The target is a nuclease from Mycobacteriales.

Target sequence: MAATAVLAATILGSASTACTASHADPDTATTTATVLRIVDGDTVDVVDDTRARLRLRLLGIDTPETKKPGYSVGCWGPQATEFARENLAGQRVSVVTDPTQDLHDRYGRTLAYLDKPGNWDYSVEAARAGAARAYVYENSPVARAPQIAAAEDEAKQAGRGLWGPPCNGHTESYPVK

Starting binder sequence: QYNPYDPNSPLYDIYLEMMDILRRPGPTPYDYDRLGELFDEAEKNPEARAMLREVERAVRARR

Modelled complex:
């Protein structure tokens, strides 16, 4: 449970309380990494302050496919990538793991949220902008799934991003010759 | 150890471009994206490992 709140594991001062419960609030969290590369709207590379470069798969969202060999580019995929680039590239973030989820996927990517100071949750904001869908892997919702789903519903109602023209909610990639 | 200052090294131009980006006073979001592409390209060469650690330290030094 609280072990993943230790993603701010460079945390120094919070250890002074008698209880081991983490009270780190995203609004007060110290940033822990610099975003380097936007691979696509749900996959980024960071340079962690203490570790080598990490590839992150961003929790709770799925963006349209842009780089799958032999498949079409999903509608809004490039726009989702640009949303991530505009909001994340070069910026300081907190890399926050989810105790309800595996630490890594089968490709070795770290599964995490990205938070910016001021209570800014990338997965929520990407969903709110219509740059990503709320996503549940193998019936295992992430801890922030309710907030992400609510943001997605807002985007659907407003016709934002992938929910509006030209995609109108259709972002599937399909095999091409 | 790697030698990115050898003009015949396949890593020479990659290292120079990476450090050029990092010397800029305000790299743009696209500059950071380019830097990441250079990391991916350099990782294809196992001899780049020490160079990439140096570049990672330079990234941290800017924070």
């Amino acid at each position: 449970m609280a072990a993943t709140a230790v993603l701010a594991a460079t945390i120094l001062g919070s250890a002074s309380t008698a209880c081991t419960a983490s009270h780190a609030d995203p609004d007060t969290a110290t940033t822990t990494a610099t975003v380097l590369r936007i691979v696509d709207g749900d996959t980024v590379d960071v340079v962690d302050d203490t570790r080598a470069r990490l590839r992150l798969r961003l929790l709770g969202i799925d963006t349209p496919e842009t780089k799958k060999p032999g498949y079409s580019v999903g509608c809004w995929g490039p726009q989702a990538t640009e949303f991530a680039r505009e909001n994340l590239a070069g910026q300081r973030v907190s890399v926050v793991t989810d105790p309800t989820q595996d630490l890594h996927d089968r490709y070795g990517r770290t599964l995490a949220y990205l938070d910016k100071p001021g209570n800014w949750d990338y997965s929520v904001e990407a969903a709110r902008a219509g740059a990503a869908r709320a996503y549940v892997y193998e019936n295992s919702p992430v801890a922030r799934a309710p907030q992400i789903a609510a943001a997605e519903d807002e985007a659907k109602q407003a016709g934002r991003g992938l929910w509006g023209p030209p995609c109108n909610g259709h972002t599937e990639s399909y095999p091409v010759k | 150890q790697y030698n990115p200052y050898d003009p015949n090294s396949p890593l020479y131009d990659i290292y120079l471009e990476m450090m050029d980006i990092l010397r800029r006073p305000g790299p743009t979001p696209y500059d950071y994206d380019r830097l990441g592409e250079l990391f991916d390209e350099a990782e294809k060469n196992p001899e780049a490992r020490a160079m990439l650690r140096e570049v990672e330290r330079a990234v941290r030094a800017r924070r």

All structures here are computed, so every effect on binding is a prediction and not a measurement.

The first variant has leucine in place of Phe39 and glutamate in place of Asp40, both in the binder's second helix. By the model, it is more likely to bind. Leu39 still rests against target Arg53 but no longer reaches Leu36. Glu40 keeps salt bridges to target Arg37 and Arg55, giving up Arg53, which now also pairs with binder Glu56. Binder Asp33 gains a bridge to target Arg37. The acids may be better distributed over this basic patch, though neither substitution is tested alone. This becomes the parent sequence.

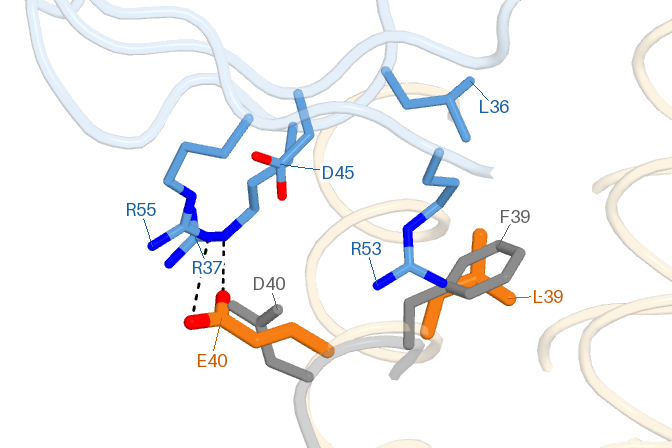
Leu39 and Glu40 near target Leu36, Arg37, Asp45, Arg53 and Arg55, with old side chains gray, new ones orange and target residues blue. Dashes in these pictures mark polar contacts in a single prediction; some don't hold up in repeat predictions, and the text doesn't count them.

With aspartate in place of both Glu43 and Asn45, and glutamine in place of binder Arg53, predicted binding becomes far less likely. No reliable pose emerges. Of these positions, only 43 had a steady contact, a salt bridge to the target's Arg53, but the loss cannot be pinned on it.

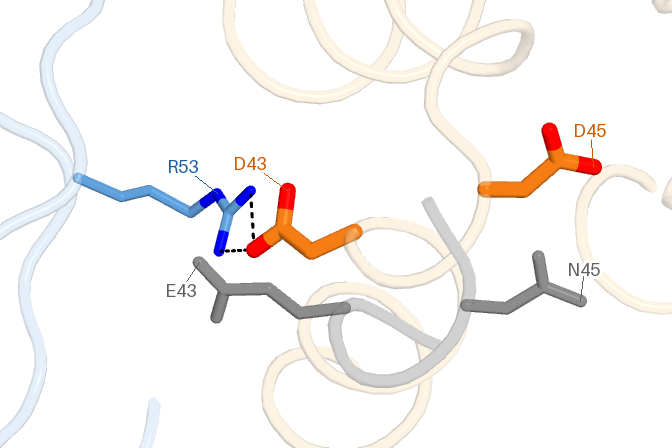
Binder Asp43 and Asp45, with target Arg53.

Glutamate in place of Pro29, isoleucine in place of Asp33 and tryptophan in place of Leu39 make the binder much less likely to bind in the model, which finds no settled complex. All lie on the second helix. Isoleucine cannot reproduce Asp33's salt bridges to target Arg37 and Arg85 or its hydrogen bond to the Ile38 backbone, a plausible cause.

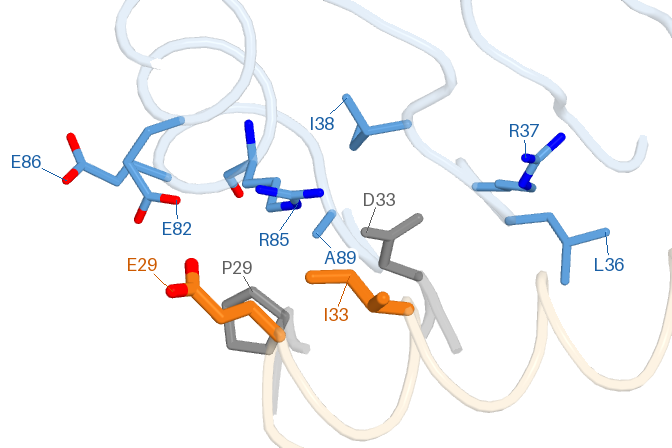
Glu29 and Ile33 near target Arg37, Ile38 and Arg85.

Alanine in place of Asp20, with aspartate in place of Glu43, lowers the predicted likelihood of binding. Position 20, in the first helix, has no steady target contact either way. The shorter Asp43 still pairs with target Arg53, but binder Asp33 loses its bridge to target Arg37, perhaps through a small shift of the helix.

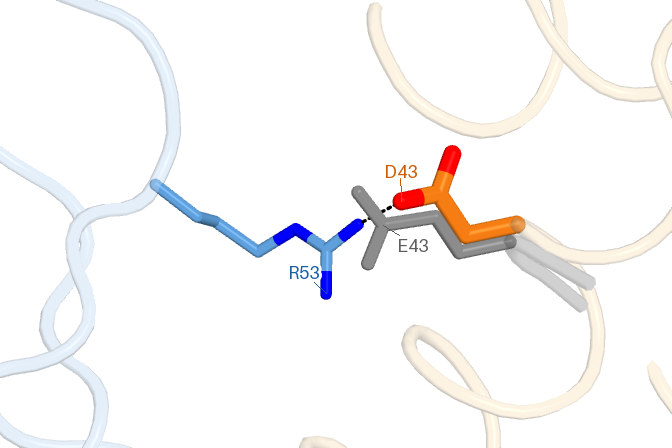
Asp43 beside target Arg53.

A variant with glutamate in place of Leu39 and tryptophan in place of Arg63 is far less likely to bind, by the model. Its placement is uncertain. Leu39 offered a nonpolar surface to target Arg53, and the terminal Arg63 lay against target Asp49 and Arg92. Either the new charge or the bulky ring could be responsible.

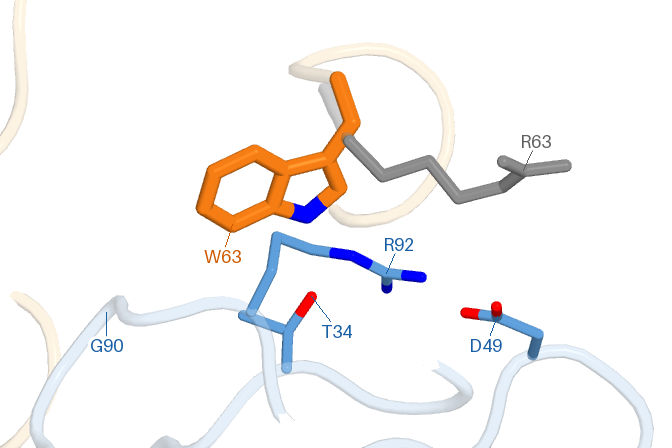
Trp63 near target Asp49 and Arg92, overlaid on the parent's pose.

Leucine in place of Gly36 and phenylalanine in place of Val59 leave modeled binding much less likely, with no dependable pose. Gly36 only grazed target Leu36 and Arg37, while Val59, in the third helix, nestled against target Thr34, Leu36 and Val47. Larger side chains may not fit against these strands.

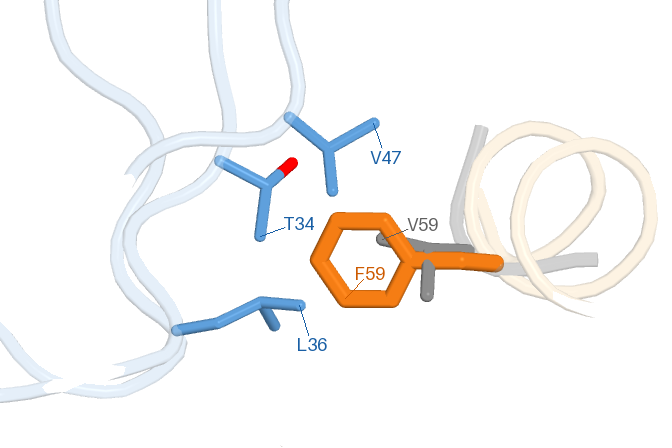
Phe59 near target Thr34, Leu36 and Val47, overlaid on the parent's pose.

Given phenylalanine in place of Tyr30 and lysine in place of Arg60, the model rates binding far less likely. It cannot place the binder with confidence. Phenylalanine lacks the hydroxyl that bonded to target Glu82. Lysine keeps the charge but probably cannot match arginine's hydrogen bonds to the target's loop backbone at Asp48, Asp49 and Arg51.

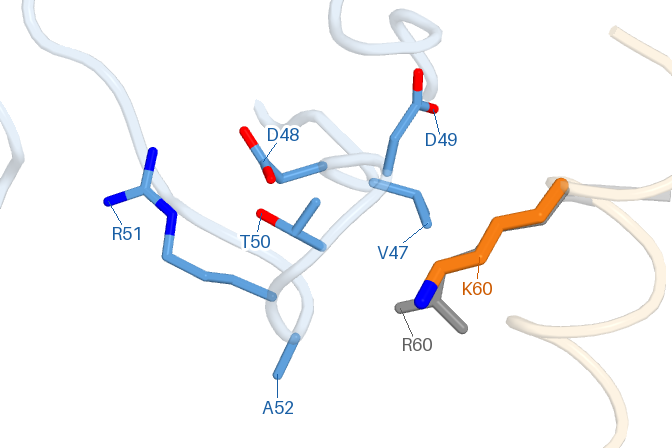
Lys60 beside the target stretch from Val47 to Ala52.

Glutamate in place of Asp33 and lysine in place of Glu37 make predicted binding much less likely. No clear pose remains. A longer acid at 33 may miss the backbone of target Ile38, and binder position 37, which leaned on the target's Arg37, now brings like charge to it.

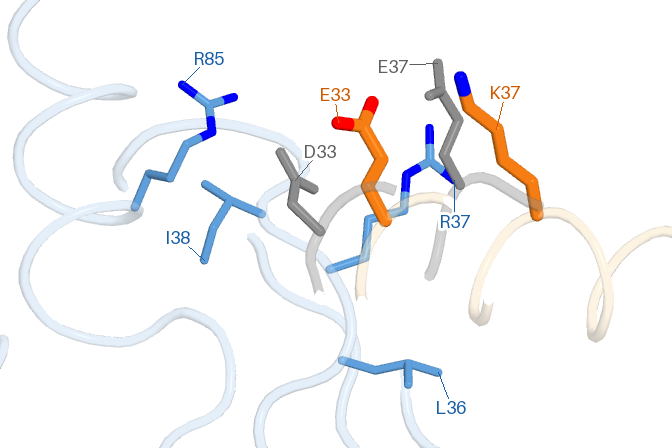
Glu33 and Lys37 near target Leu36, Arg37, Ile38 and Arg85.

With aspartate in place of Asn45, valine in place of Leu52 and lysine in place of Ala58, the binder is more likely to bind, by the model. Loop position 45 and third-helix position 58 make no steady target contact, and Val52 only brushes target Arg53, as leucine did. Binder Leu35 loses touch with target Leu36, and binder Arg60 drops its hydrogen bond to target Asp49, so the contacts do not explain the gain. All three substitutions enter the parent sequence.

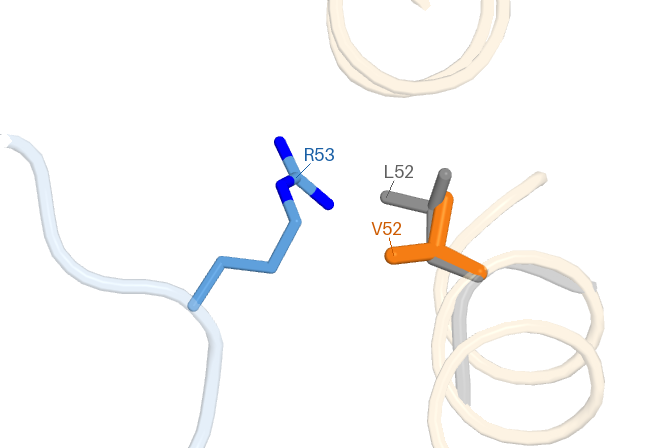
Val52 near target Arg53.

Serine in place of Tyr32 and glutamate in place of Val52 sharply reduce the modeled likelihood of binding, leaving no trustworthy pose. The tyrosine ring covered target Leu36, Ala89 and Gly90, which serine is too small to do. A charge at 52 might also unsettle the binder's own packing.

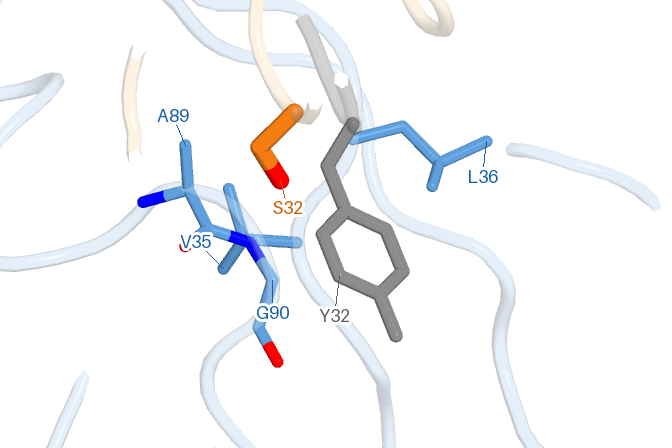
Ser32 near target Leu36, Ala89 and Gly90, overlaid on the parent's pose.

Alanine in place of Asp20, this time with aspartate in place of Arg57, makes binding more likely in the model. Neither position steadily touches the target, though binder Leu35 regains its packing on target Leu36. Trading a base for an acid in the third helix may suit the arginine-rich site, but the cause is unresolved. Both substitutions join the parent sequence.

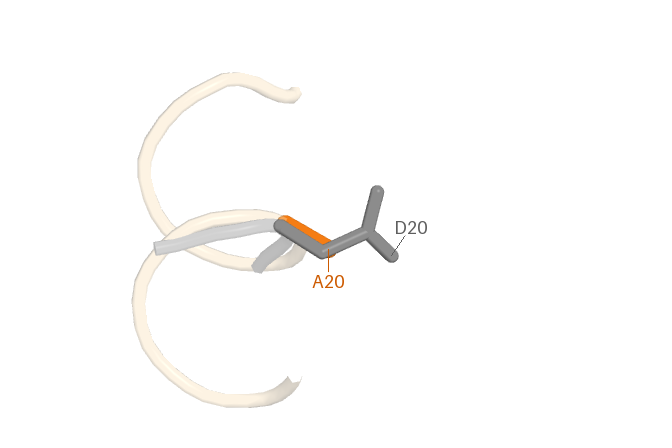
Ala20, with no target residue close enough to draw.

A binder carrying phenylalanine in place of Tyr32 and glutamine in place of Glu40 is predicted to be far less likely to bind. Phe32 keeps target Gly90 but loses Leu36 and Ala89. Gln40 offers target Arg37 and Arg55 only neutral hydrogen bonds instead of salt bridges, and binder Asp33 stops packing on target Ile38. Both substitutions may contribute.

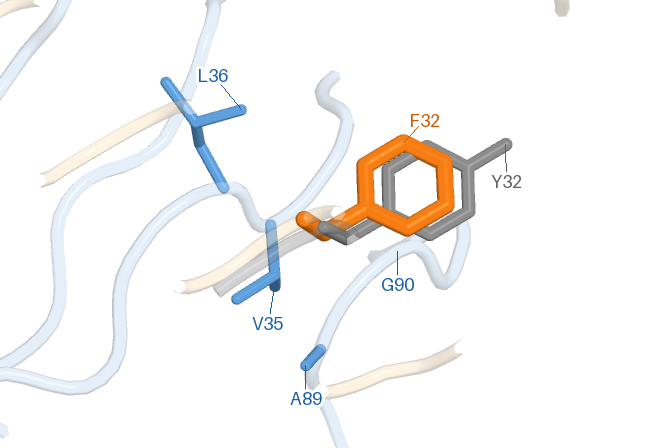
Phe32 near target Val35, Leu36, Ala89 and Gly90.

Phenylalanine in place of Leu39 and glutamine in place of Arg63 render modeled binding much less likely. Phe39 regains target Leu36, and Gln63 hydrogen-bonds to target Thr34 and Arg92. However, the salt bridge to target Asp49 disappears, and binder Asp33 loses its bridge to target Arg37 and its packing on Ile38. The new contacts apparently do not compensate.

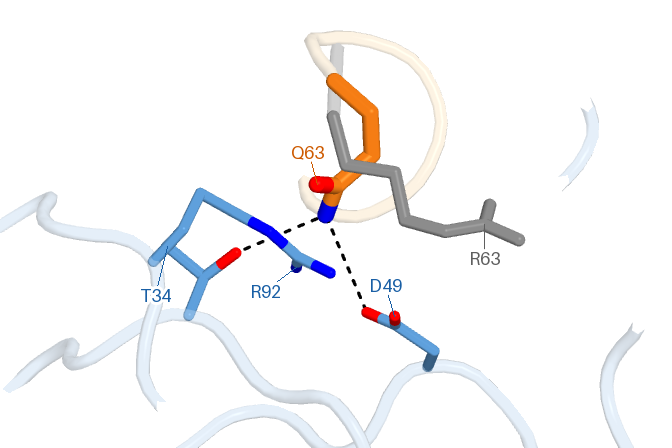
Gln63 near target Thr34, Asp49 and Arg92.

With proline in place of Asn3, glutamate in place of Asp33 and lysine in place of Glu37, binding is far less likely by the model. The pose is again undefined. Loop residue Asn3 had no steady target contact, and the other two substitutions gave this outcome without it, suggesting that they disrupt the fit around target Arg37 and Arg85.

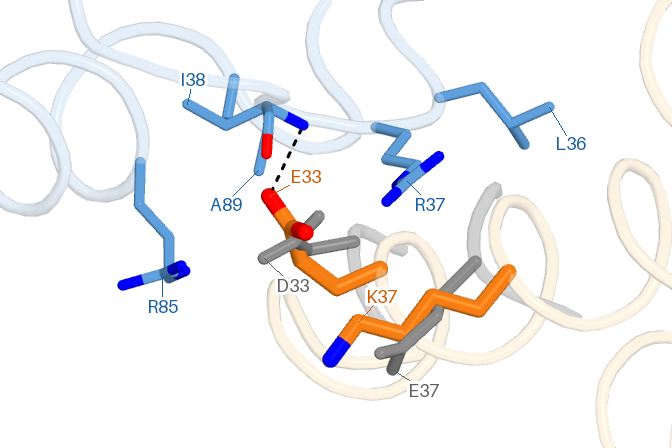
Glu33 and Lys37 near target Arg37, Ile38, Arg85 and Ala89.

Asparagine in place of Glu40 and lysine in place of Glu43 greatly lower the predicted likelihood of binding, and no convincing complex forms. Together they remove the acids paired with target Arg37, Arg55 and Arg53, and the lysine probably repels the last of these.

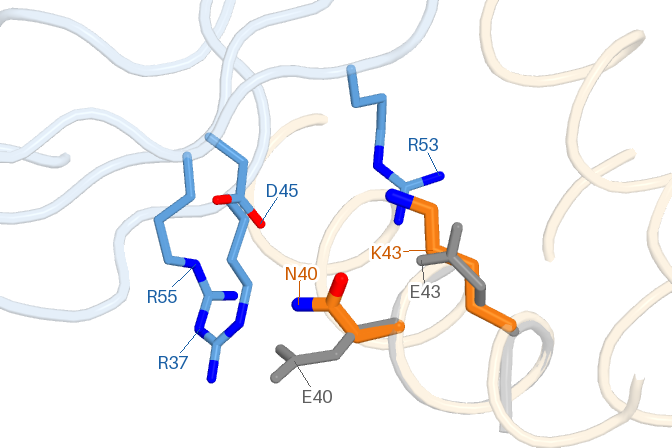
Asn40 and Lys43 near target Arg37, Asp45, Arg53 and Arg55, overlaid on the parent's pose.

For serine in place of Tyr32 and tryptophan in place of Asp33, the model makes binding much less likely. The binder has no reliable position. It loses both the ring over target Leu36 and the acid between target Arg37 and Arg85, where tryptophan may also be too bulky.

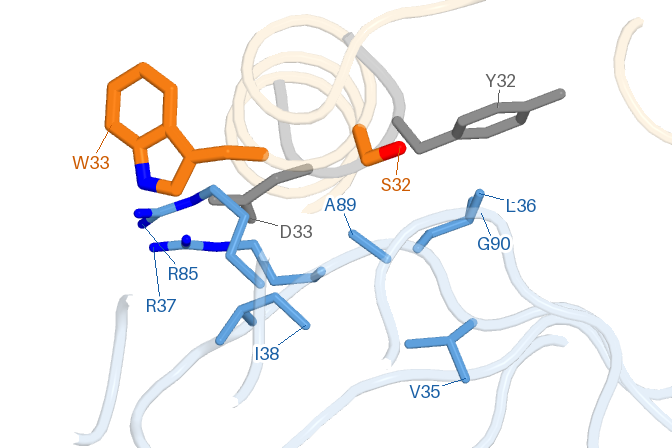
Ser32 and Trp33 near target Leu36, Arg37 and Arg85, overlaid on the parent's pose.

Serine in place of Asn3 and aspartate in place of Glu40 give a variant far less likely to bind, by the model. Position 3 still has no steady target contact. Asp40 bridges to target Arg53 as well as Arg37 and Arg55, but binder Asp33 loses its bridge to target Arg37, and binder Arg63 its bridge to target Asp49. The shorter acid may pull the binder into a poorer position.

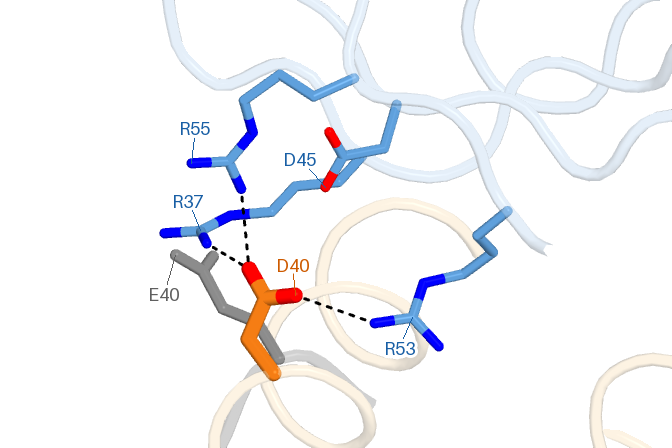
Asp40 among target Arg37, Asp45, Arg53 and Arg55.

With glutamine in place of Gly36 and tyrosine in place of Glu43, predicted binding is much less likely, and no pose is credible. Glutamine may crowd target Leu36 and Arg37, while tyrosine cannot keep the salt bridge to target Arg53.

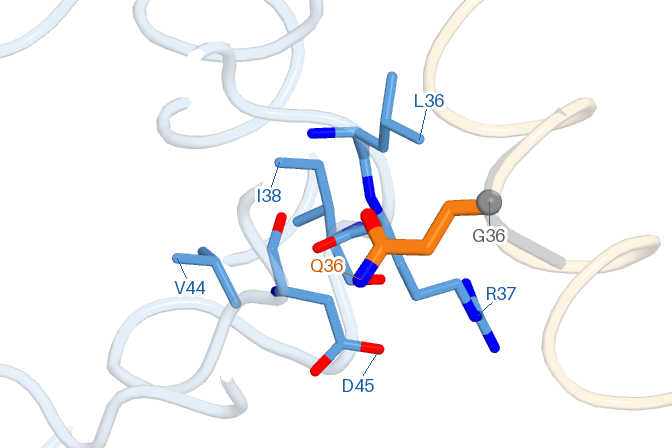
Gln36 near target Leu36, Arg37 and Ile38, overlaid on the parent's pose.

The best design is the last parent sequence, carrying Ala20, Leu39, Glu40, Asp45, Val52, Asp57 and Lys58. It has a confidently modeled interface and is predicted to be far more likely to bind than the start.

Final binder sequence: QYNPYDPNSPLYDIYLEMMAILRRPGPTPYDYDRLGELLEEAEKDPEARAMVREVEDKVRARR

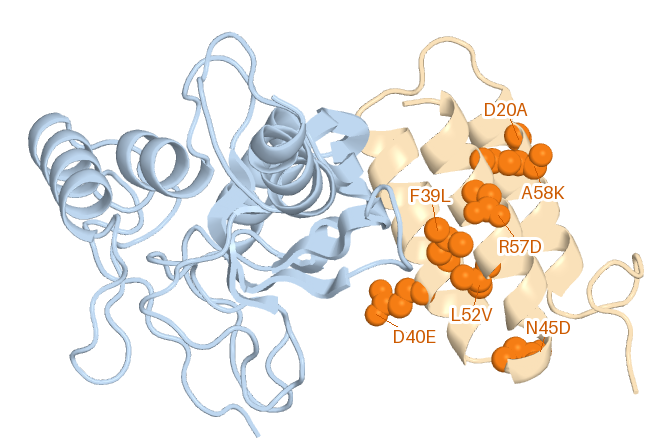
The final complex, with the target pale blue, the binder pale orange and side chains that differ from the start as orange spheres.

The predictions favor a second helix that presents acids to the target's arginines: Asp33 for Arg37 and Arg85, Glu40 for Arg37 and Arg55, and Glu43, helped by Glu56 of the third helix, for Arg53. Around target Leu36 they favor binder Tyr32, Leu35 and Val59, with glycine leaving room at 36. Binder Leu39 lies against target Arg53, while binder Arg60 and Arg63 hold the target loop around Asp49.

Because substitutions come in groups, the individual preferences are inferences. The predictions argue against removing or reversing the acidic charges, changing the length of the acids at 33, 40 and 43, adding bulk at 36 or 59, and replacing Tyr32, Arg60 or Arg63, even with similar side chains.